Shaping a nanobody against dihydroneopterin aldolase

The target is 7,8-dihydroneopterin aldolase, an enzyme of folate synthesis, from an unclassified gammaproteobacterium. The site spans helices rich in acidic residues, a nearby loop, and a strand that runs into the end of the chain.

The target sequence: MDKVFIKSLEVETIIGIWESEKKTKQKIILDIEISVDAKSASLKDTIDATINYQKVAERIIDFTSNSSFQLVETLAEAICEIILDEFLSKWVKVTVTKIKAVKDVSFVGVTIERTQEK

The starting nanobody, 121 residues long: QVQLVESGGGLVQPGGSLRLSCAASGIILSYATAGWYRQAPGKQRELVARSLPGGITDYADSVKGRFTISRDNDKSTVYLQMNSLKPEDTAVYYCNIANISGGTNLRKSSWGQGTQVTVSS

Modelled complex:
């Protein structure tokens, strides 16, 4: 499967179930993979023939930085919805990672994968 | 099978208001993502507002502060309250409902036939 990817996108957002987490933004890490047809894109060699990863990153940074979800699952689902719906992708995989959210654990998070029905 | 029926479109003067409704059948609305999209002549269909399960909302920058998406899960209906309408808001407005098939990662979306909104003096 051909994919465009955005790795280690850092965003500050309000996320978590604890009152201390609801008061201030924390840094999280997003990893995003989006299906493309790389062969068809290469024949036209134009941005209109592929996923514009700069526009994806800008949209997701804006959405995430202004969000206040409790669960990483909910944020990940929302990001999948945006990408499948607004960027007309057939497949997306999103990982949302919290940093040092659990004692003695550097990273915890969720990975969600969604396929758009034809 | 999911069926969507939009209503509430029409002709309105600049600065006016309209409320669009989308009646959805064949789906449990509380589990679904609902959205309003619009398409003006010669333009691509664009997102106007989205309501996620649990009440999280997302708006296009061009409508923030003027439009409000809401849902009534008991009536299986999604609304778009449009205030301070401008000529630029003239378009066909479409309801979209999307859900994940139970036990899968497969997303299915359904569209209504659209309702015309025209803002002109």
């Amino acid at each position: 499967m051909d994919k465009v990817f955005i790795k280690s996108l850092e965003v500050e957002t309000i996320i978590g179930i604890w009152e201390s987490e609801k008061k201030t933004k924390q840094k999280i890490i997003l990893d995003i993979e989006i299906s493309v047809d790389a062969k068809s894109a290469s024949l036209k060699d134009t941005i209109d023939a592929t996923i514009n990863y700069q526009k994806v990153a800008e949209r997701i940074i804006d959405f995430t930085s202004n969000s206040s979800f409790q669960l990483v699952e909910t944020l990940a689902e929302a990001i999948c919805e945006i990408i499948l719906d607004e960027f007309l992708s057939k497949w997306v995989k999103v990982t949302v990672t919290k940093i040092k959210a659990v004692k003695d654990v550097s990273f915890v998070g969720v990975t969600i994968e969604r396929t758009q029905e034809k | 099978q999911v069926q969507l029926v939009e209503s509430g479109g029409g002709l309105v003067q600049p600065g006016g208001s309209l409320r669009l409704s989308c009646a959805a059948s064949g789906i449990i609305l509380s589990y679904a993502t609902a959205g309003w999209y619009r398409q003006a002549p010669g333009k691509q269909r664009e997102l106007v507002a989205r309501s996620l399960p649990g009440g999280i909302t997302d708006y296009a920058d061009s409508v923030k502060g003027r439009f409000t998406i809401s849902r009534d899960n008991d009536k299986s209906t999604v609304y778009l309250q449009m205030n301070s309408l401008k000529p630029e808001d003239t378009a066909v407005y479409y309801c979209n409902i999307a859900n994940i098939s139970g036990g899968t990662n497969l997303r299915k979306s359904s569209w209504g036939q659209g309702t015309q909104v025209t803002v002109s003096s």

Residues are numbered sequentially along each chain, with no antibody numbering scheme. Every structure and change in binding described here is computed, not measured. Each round modifies the parent sequence, the best design up to that point.

The first round puts valine in place of the binder's Ala98, in CDR3, and is predicted to leave affinity intact. Alanine only grazes the target's Glu81, whereas valine rests against it. Neighboring contacts shift, with the binder's Arg107 losing backbone hydrogen bonds, so gains and losses may cancel. Alanine stays.

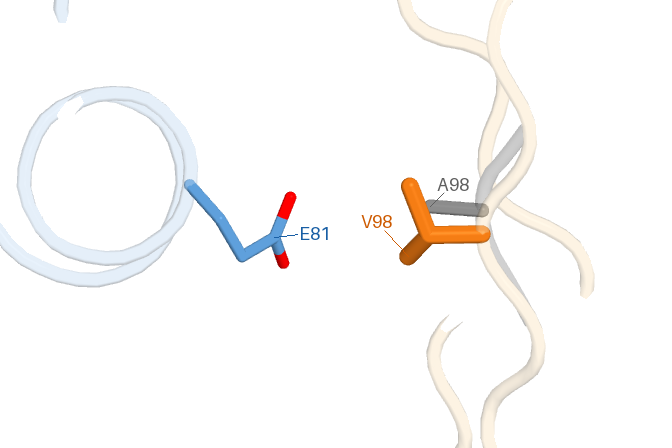
Valine in place of Ala98 beside Glu81, with the old side chain gray, the new one orange and target residues blue. In every panel, a dashed line is a polar contact in that particular model; the description keeps to bonds found in a majority of the models.

With alanine in place of Ser30, in CDR1, the nanobody is predicted to bind about as well as the parent sequence. Neither residue keeps a lasting contact with the target, which probably explains why the hydroxyl is dispensable. The parent is unchanged.

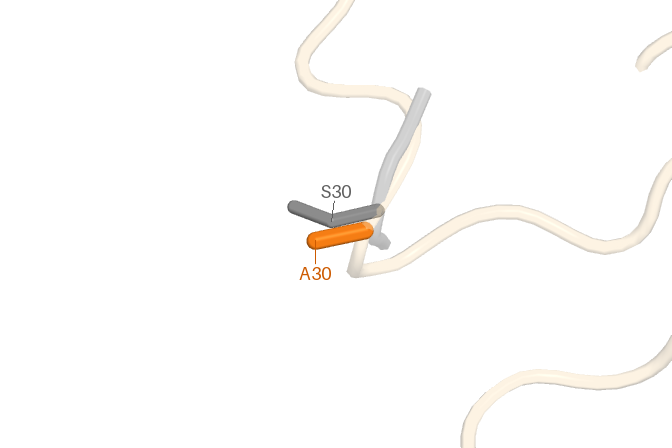
Alanine in place of Ser30, with no target residue near enough to draw.

Lysine in place of Thr33, also in CDR1, is compared with the parent, and its predicted binding is far inferior. Threonine lies against the target's Glu81, so a positive charge might seem attractive, but the variant has no reliable modelled pose. A long, charged side chain may not fit here.

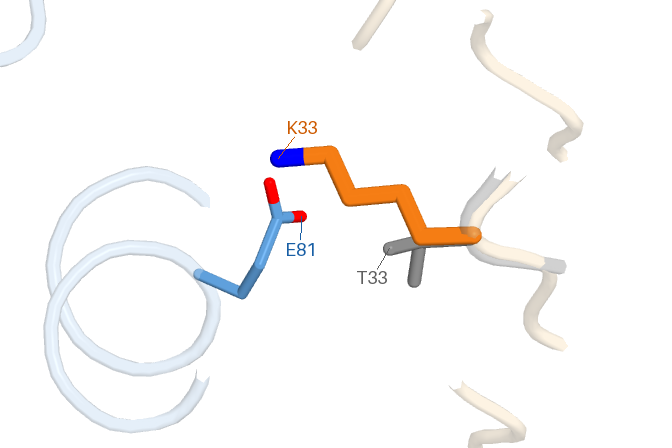
Lysine in place of Thr33 near Glu81, overlaid on the parent's pose.

With tyrosine in place of Leu106, in CDR3, the modelled bond with the target is about as strong as before. Both side chains lie against the target's Thr115 and Glu117. The ring finds no new partner, and leucine is retained.

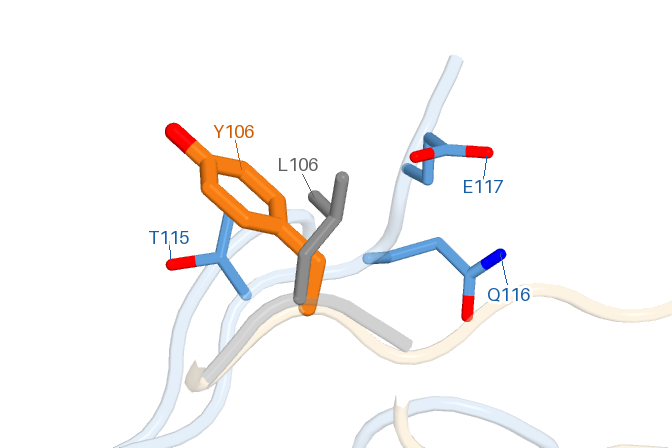
Tyrosine in place of Leu106, beside Thr115, Gln116 and Glu117.

Alanine in place of Asp58, in CDR2, sharply diminishes predicted affinity. Aspartate forms a salt bridge with the target's Arg59 and touches Phe63, though it also sits near the like-charged Glu86. Alanine yields no dependable pose, suggesting that the bridge is worth more than the repulsion costs.

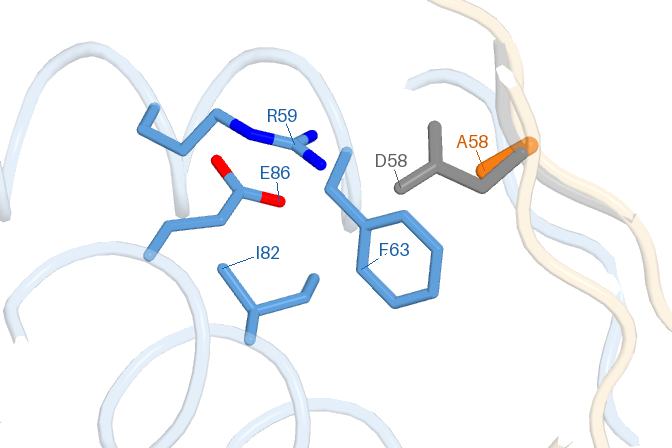
Alanine in place of Asp58, overlaid on the parent's pose near Arg59, Phe63, Ile82 and Glu86.

With histidine in place of Arg50, also in CDR2, the nanobody is expected to be a much weaker binder. Arginine touches the target's Ile82 and forms salt bridges with Asp85 and Glu86, despite the nearby positive Arg59. The variant cannot be placed with confidence. Histidine, shorter and mostly neutral, probably cannot sustain those bridges.

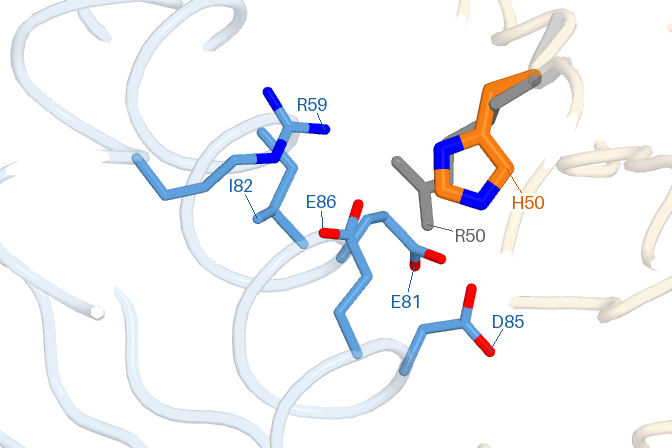
Histidine in place of Arg50, overlaid on the parent's pose near Arg59, Glu81, Ile82, Asp85 and Glu86.

Next comes valine in place of Leu52, in the same loop, and its computed binding is far inferior. Leucine nestles against the target's Ala78 and Glu81, while the valine variant has no convincing pose. The shorter side chain may fail to reach the helix.

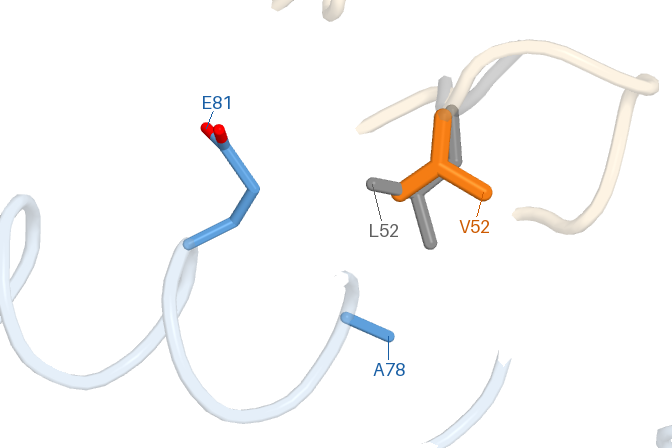
Valine in place of Leu52, overlaid on the parent's pose near Ala78 and Glu81.

With isoleucine in place of Thr33 and valine in place of Ile56, the predicted bond with the target is stronger. Position 33 still meets the target's Glu81, and position 56, in CDR2, still meets Phe69. Elsewhere, the binder's Arg50 comes against Glu81 and Leu106 against Gln116, while Arg107 loses some backbone hydrogen bonds. A snugger nonpolar fit is plausible, but neither substitution can be credited alone. Both enter the parent sequence.

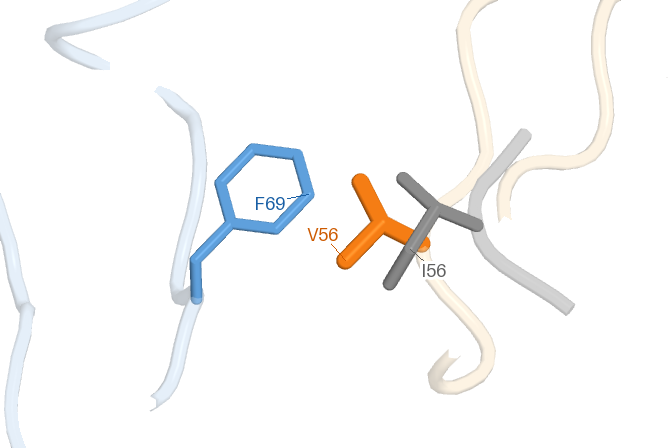
Valine in place of Ile56, beside Phe69.

Leucine in place of the new Val56 seems, in the model, to diminish affinity. Both touch the target's Phe69, so the contacts do not explain the drop. The compact, branched shape of valine may simply suit this loop better, and it stays.

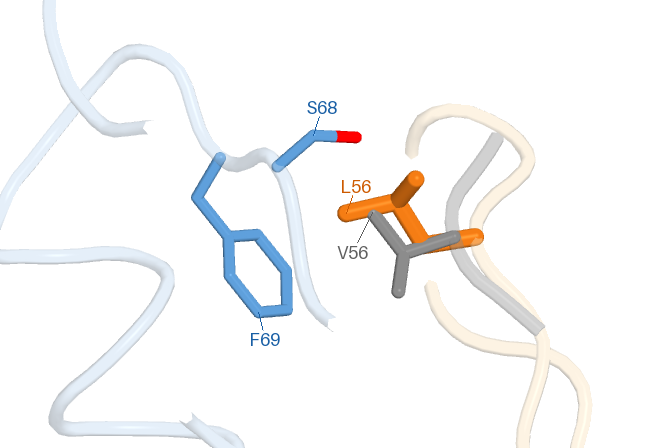
Leucine in place of Val56, beside Ser68 and Phe69.

Methionine in place of Leu106 gives an equally effective binder, by prediction. Leucine now lies against the target's Thr115 and Gln116, whereas methionine meets Glu117. The binder's Asn105 gains contact with Arg114 and a hydrogen bond to the backbone of Glu113, but the rearrangement brings no clear benefit and is not kept.

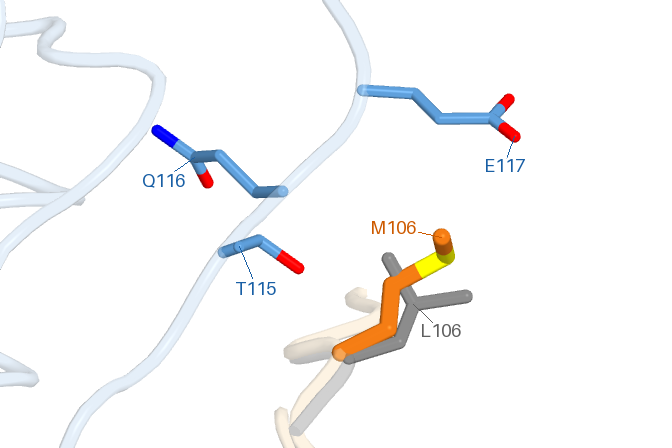
Methionine in place of Leu106, beside Thr115, Gln116 and Glu117.

Lysine in place of Arg107, in CDR3, is set against the parent, and its predicted binding is far inferior. Arginine forms salt bridges with the target's Glu81 and Asp85, touches Leu84 and hydrogen bonds to Gln116, while its backbone pairs with Thr115. Lysine keeps the charge but gives no trustworthy pose. The likely requirement is arginine's broad guanidinium group, which can engage several partners at once.

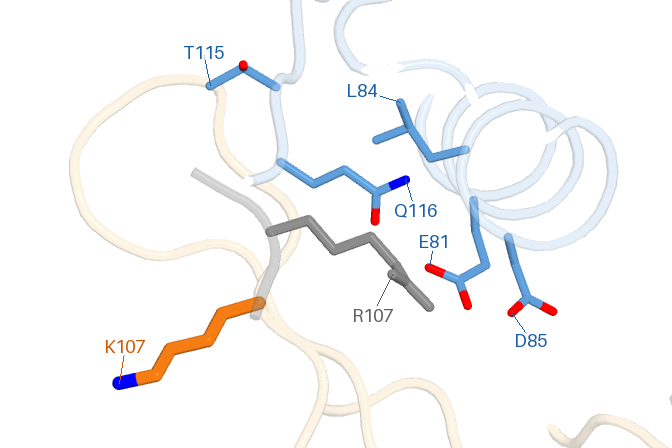
Lysine in place of Arg107, overlaid on the parent's pose near Glu81, Leu84, Asp85, Thr115 and Gln116.

With threonine in place of Pro53, in CDR2, the computed bond with the target is much weaker. Proline only brushes the target's Thr74, and threonine brushes Thr74 and Phe69. Neither this nor the small shifts in CDR3 accounts for so large a loss. Proline's rigid ring may hold CDR2 in shape.

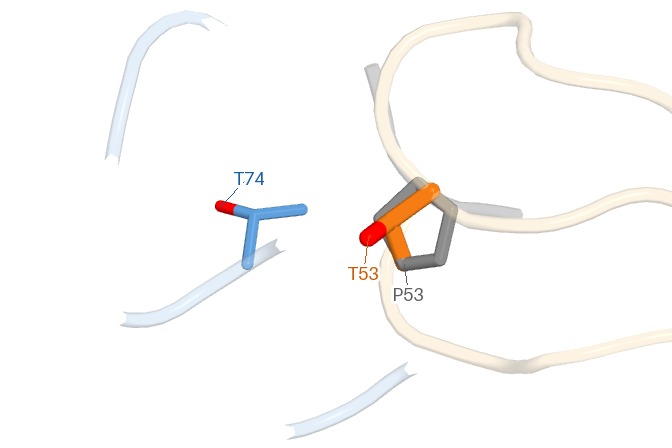
Threonine in place of Pro53, near Thr74.

Threonine in place of Asn105, in CDR3, seems to leave predicted affinity intact. Both residues touch the target's Glu113 and pair backbone to backbone with Thr115. The variant adds a hydrogen bond to Thr115, while the binder's Leu106 loses touch with that residue. The backbone may matter more than the side chain here, and asparagine remains.

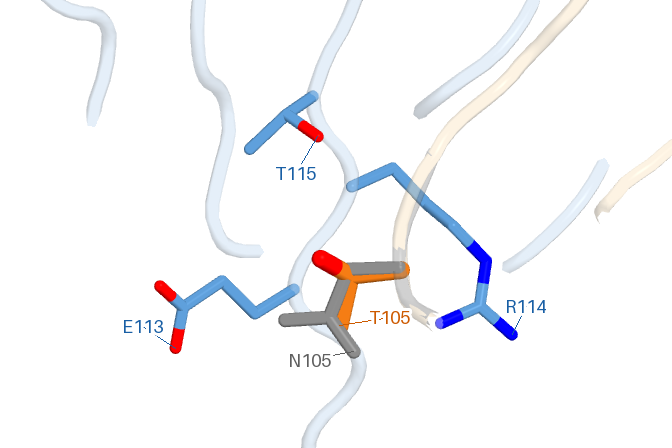
Threonine in place of Asn105, beside Glu113, Arg114 and Thr115.

With lysine in place of Arg50 and valine in place of Arg107, the nanobody is predicted to be a far weaker binder. Together the arginines bridge to the target's Glu81, Asp85 and Glu86, and without them no credible pose emerges. Since position 107 has already proved sensitive, this round cannot tell us whether lysine alone would serve at 50.

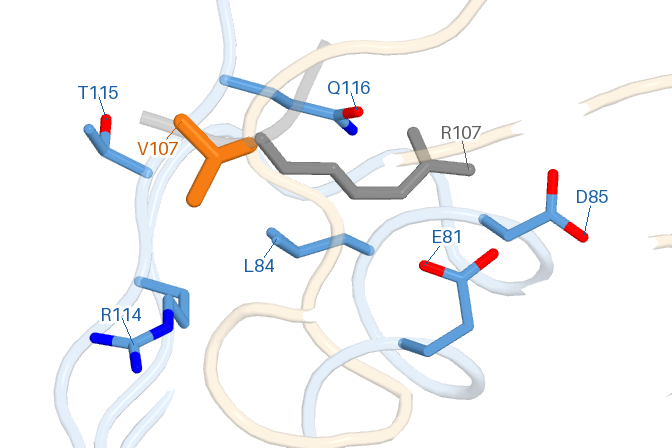
Valine in place of Arg107, overlaid on the parent's pose near Glu81, Leu84, Asp85, Arg114, Thr115 and Gln116.

Glutamate in place of Leu106 is compared with the parent, and its predicted binding is superior. It gives up leucine's contacts with the target's Thr115 and Gln116, lies along Glu117 and hydrogen bonds to the backbone of Lys118. Glu117 also gains a salt bridge from the binder's Arg107 and hydrogen bonds from Ser109. Tyrosine and methionine reached Glu117 without benefit, so the new polar network, apparently securing the target's tail, is the likelier cause. Glu106 joins the parent sequence.

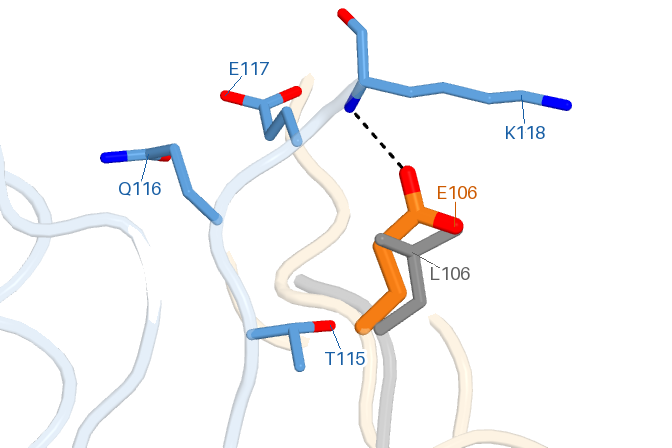
Glutamate in place of Leu106, beside Thr115, Gln116, Glu117 and Lys118.

With tryptophan in place of Leu52 and methionine in place of Asp58, the modelled bond is much weaker. In this parent, leucine sits among the target's Phe63, Phe69 and Ala78, and aspartate still pairs with Arg59. The variant has no reliable pose. Losing that salt bridge could be enough, as the earlier alanine suggests, so tryptophan's own effect is unknown.

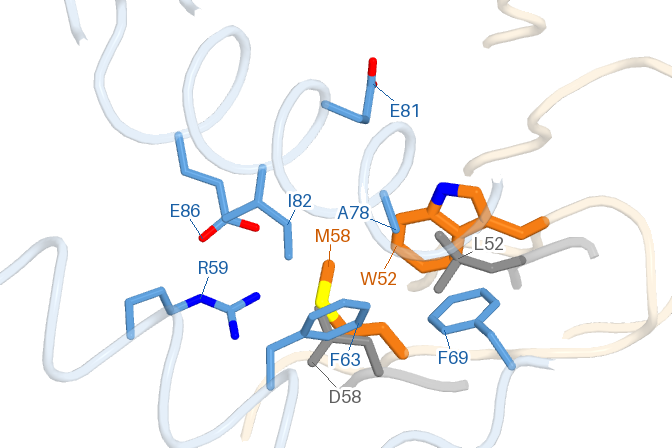
Tryptophan in place of Leu52 and methionine in place of Asp58, near Arg59, Phe63, Phe69, Ala78, Glu81, Ile82 and Glu86.

Tyrosine in place of Leu52 is predicted to enhance affinity. It meets the same target residues as leucine: Phe63, Phe69 and Ala78. Its aromatic ring probably fills this nonpolar patch more fully, consistent with the poor showing of the smaller valine. Tyr52 is carried forward.

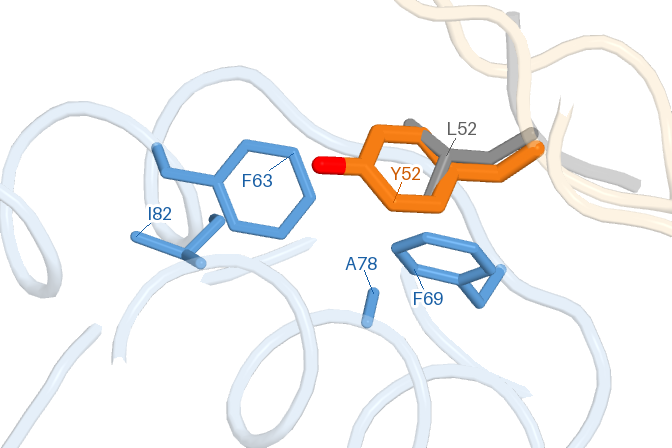
Tyrosine in place of Leu52, among Phe63, Phe69, Ala78 and Ile82.

Aspartate in place of Ile33 makes a much weaker binder in the prediction. Isoleucine rests on the target's Glu81, and the aspartate variant has no well-defined pose. Repulsion between the acids is plausible, but lysine also fared badly here, so the position seems to favor an uncharged side chain.

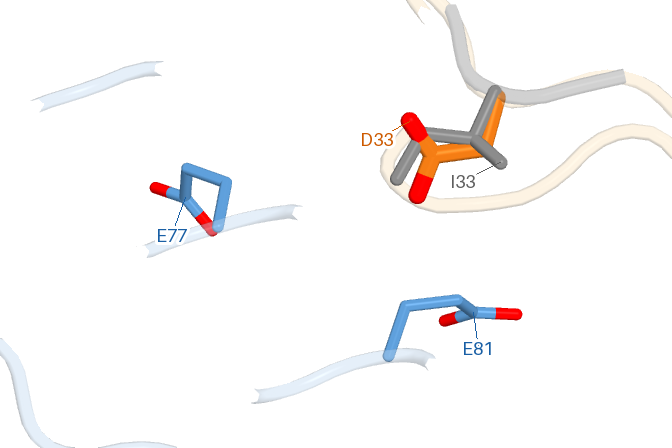
Aspartate in place of Ile33, overlaid on the parent's pose near Glu77 and Glu81.

The best design overall carries Ile33, Tyr52, Val56 and Glu106. It is predicted to bind far better than the starting nanobody, with a confidently modelled interface.

Its sequence: QVQLVESGGGLVQPGGSLRLSCAASGIILSYAIAGWYRQAPGKQRELVARSYPGGVTDYADSVKGRFTISRDNDKSTVYLQMNSLKPEDTAVYYCNIANISGGTNERKSSWGQGTQVTVSS

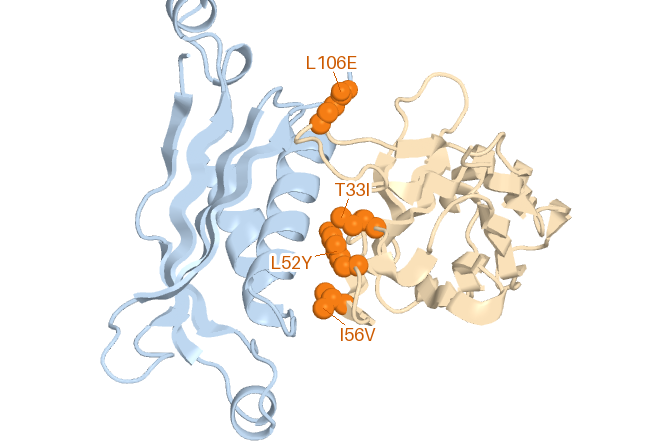
The final complex, with the target pale blue, the binder pale orange and the side chains that differ from the start as orange spheres.

For this target, the predictions favor arginine at binder positions 50 and 107, facing the target's acidic Glu81, Asp85 and Glu86, with the framework's Tyr37 also hydrogen bonding to Asp85. They favor aspartate at 58, opposite the target's Arg59. The nonpolar patch of Phe63, Phe69 and Ala78 suits tyrosine at binder position 52 and valine at 56, with proline kept at 53. Along the target's strand and tail, the favored arrangement is backbone pairing with Thr115 from binder positions 105 and 107, glutamate at 106 reaching the backbone of Lys118, and Ser109 holding Glu117.

The changes to avoid, by the same predictions, are a charge of either sign at binder position 33, a smaller side chain at 52, leucine at 56, and loss of the salt bridges at 50, 58 or 107. At 107, even lysine is a poor stand-in for arginine.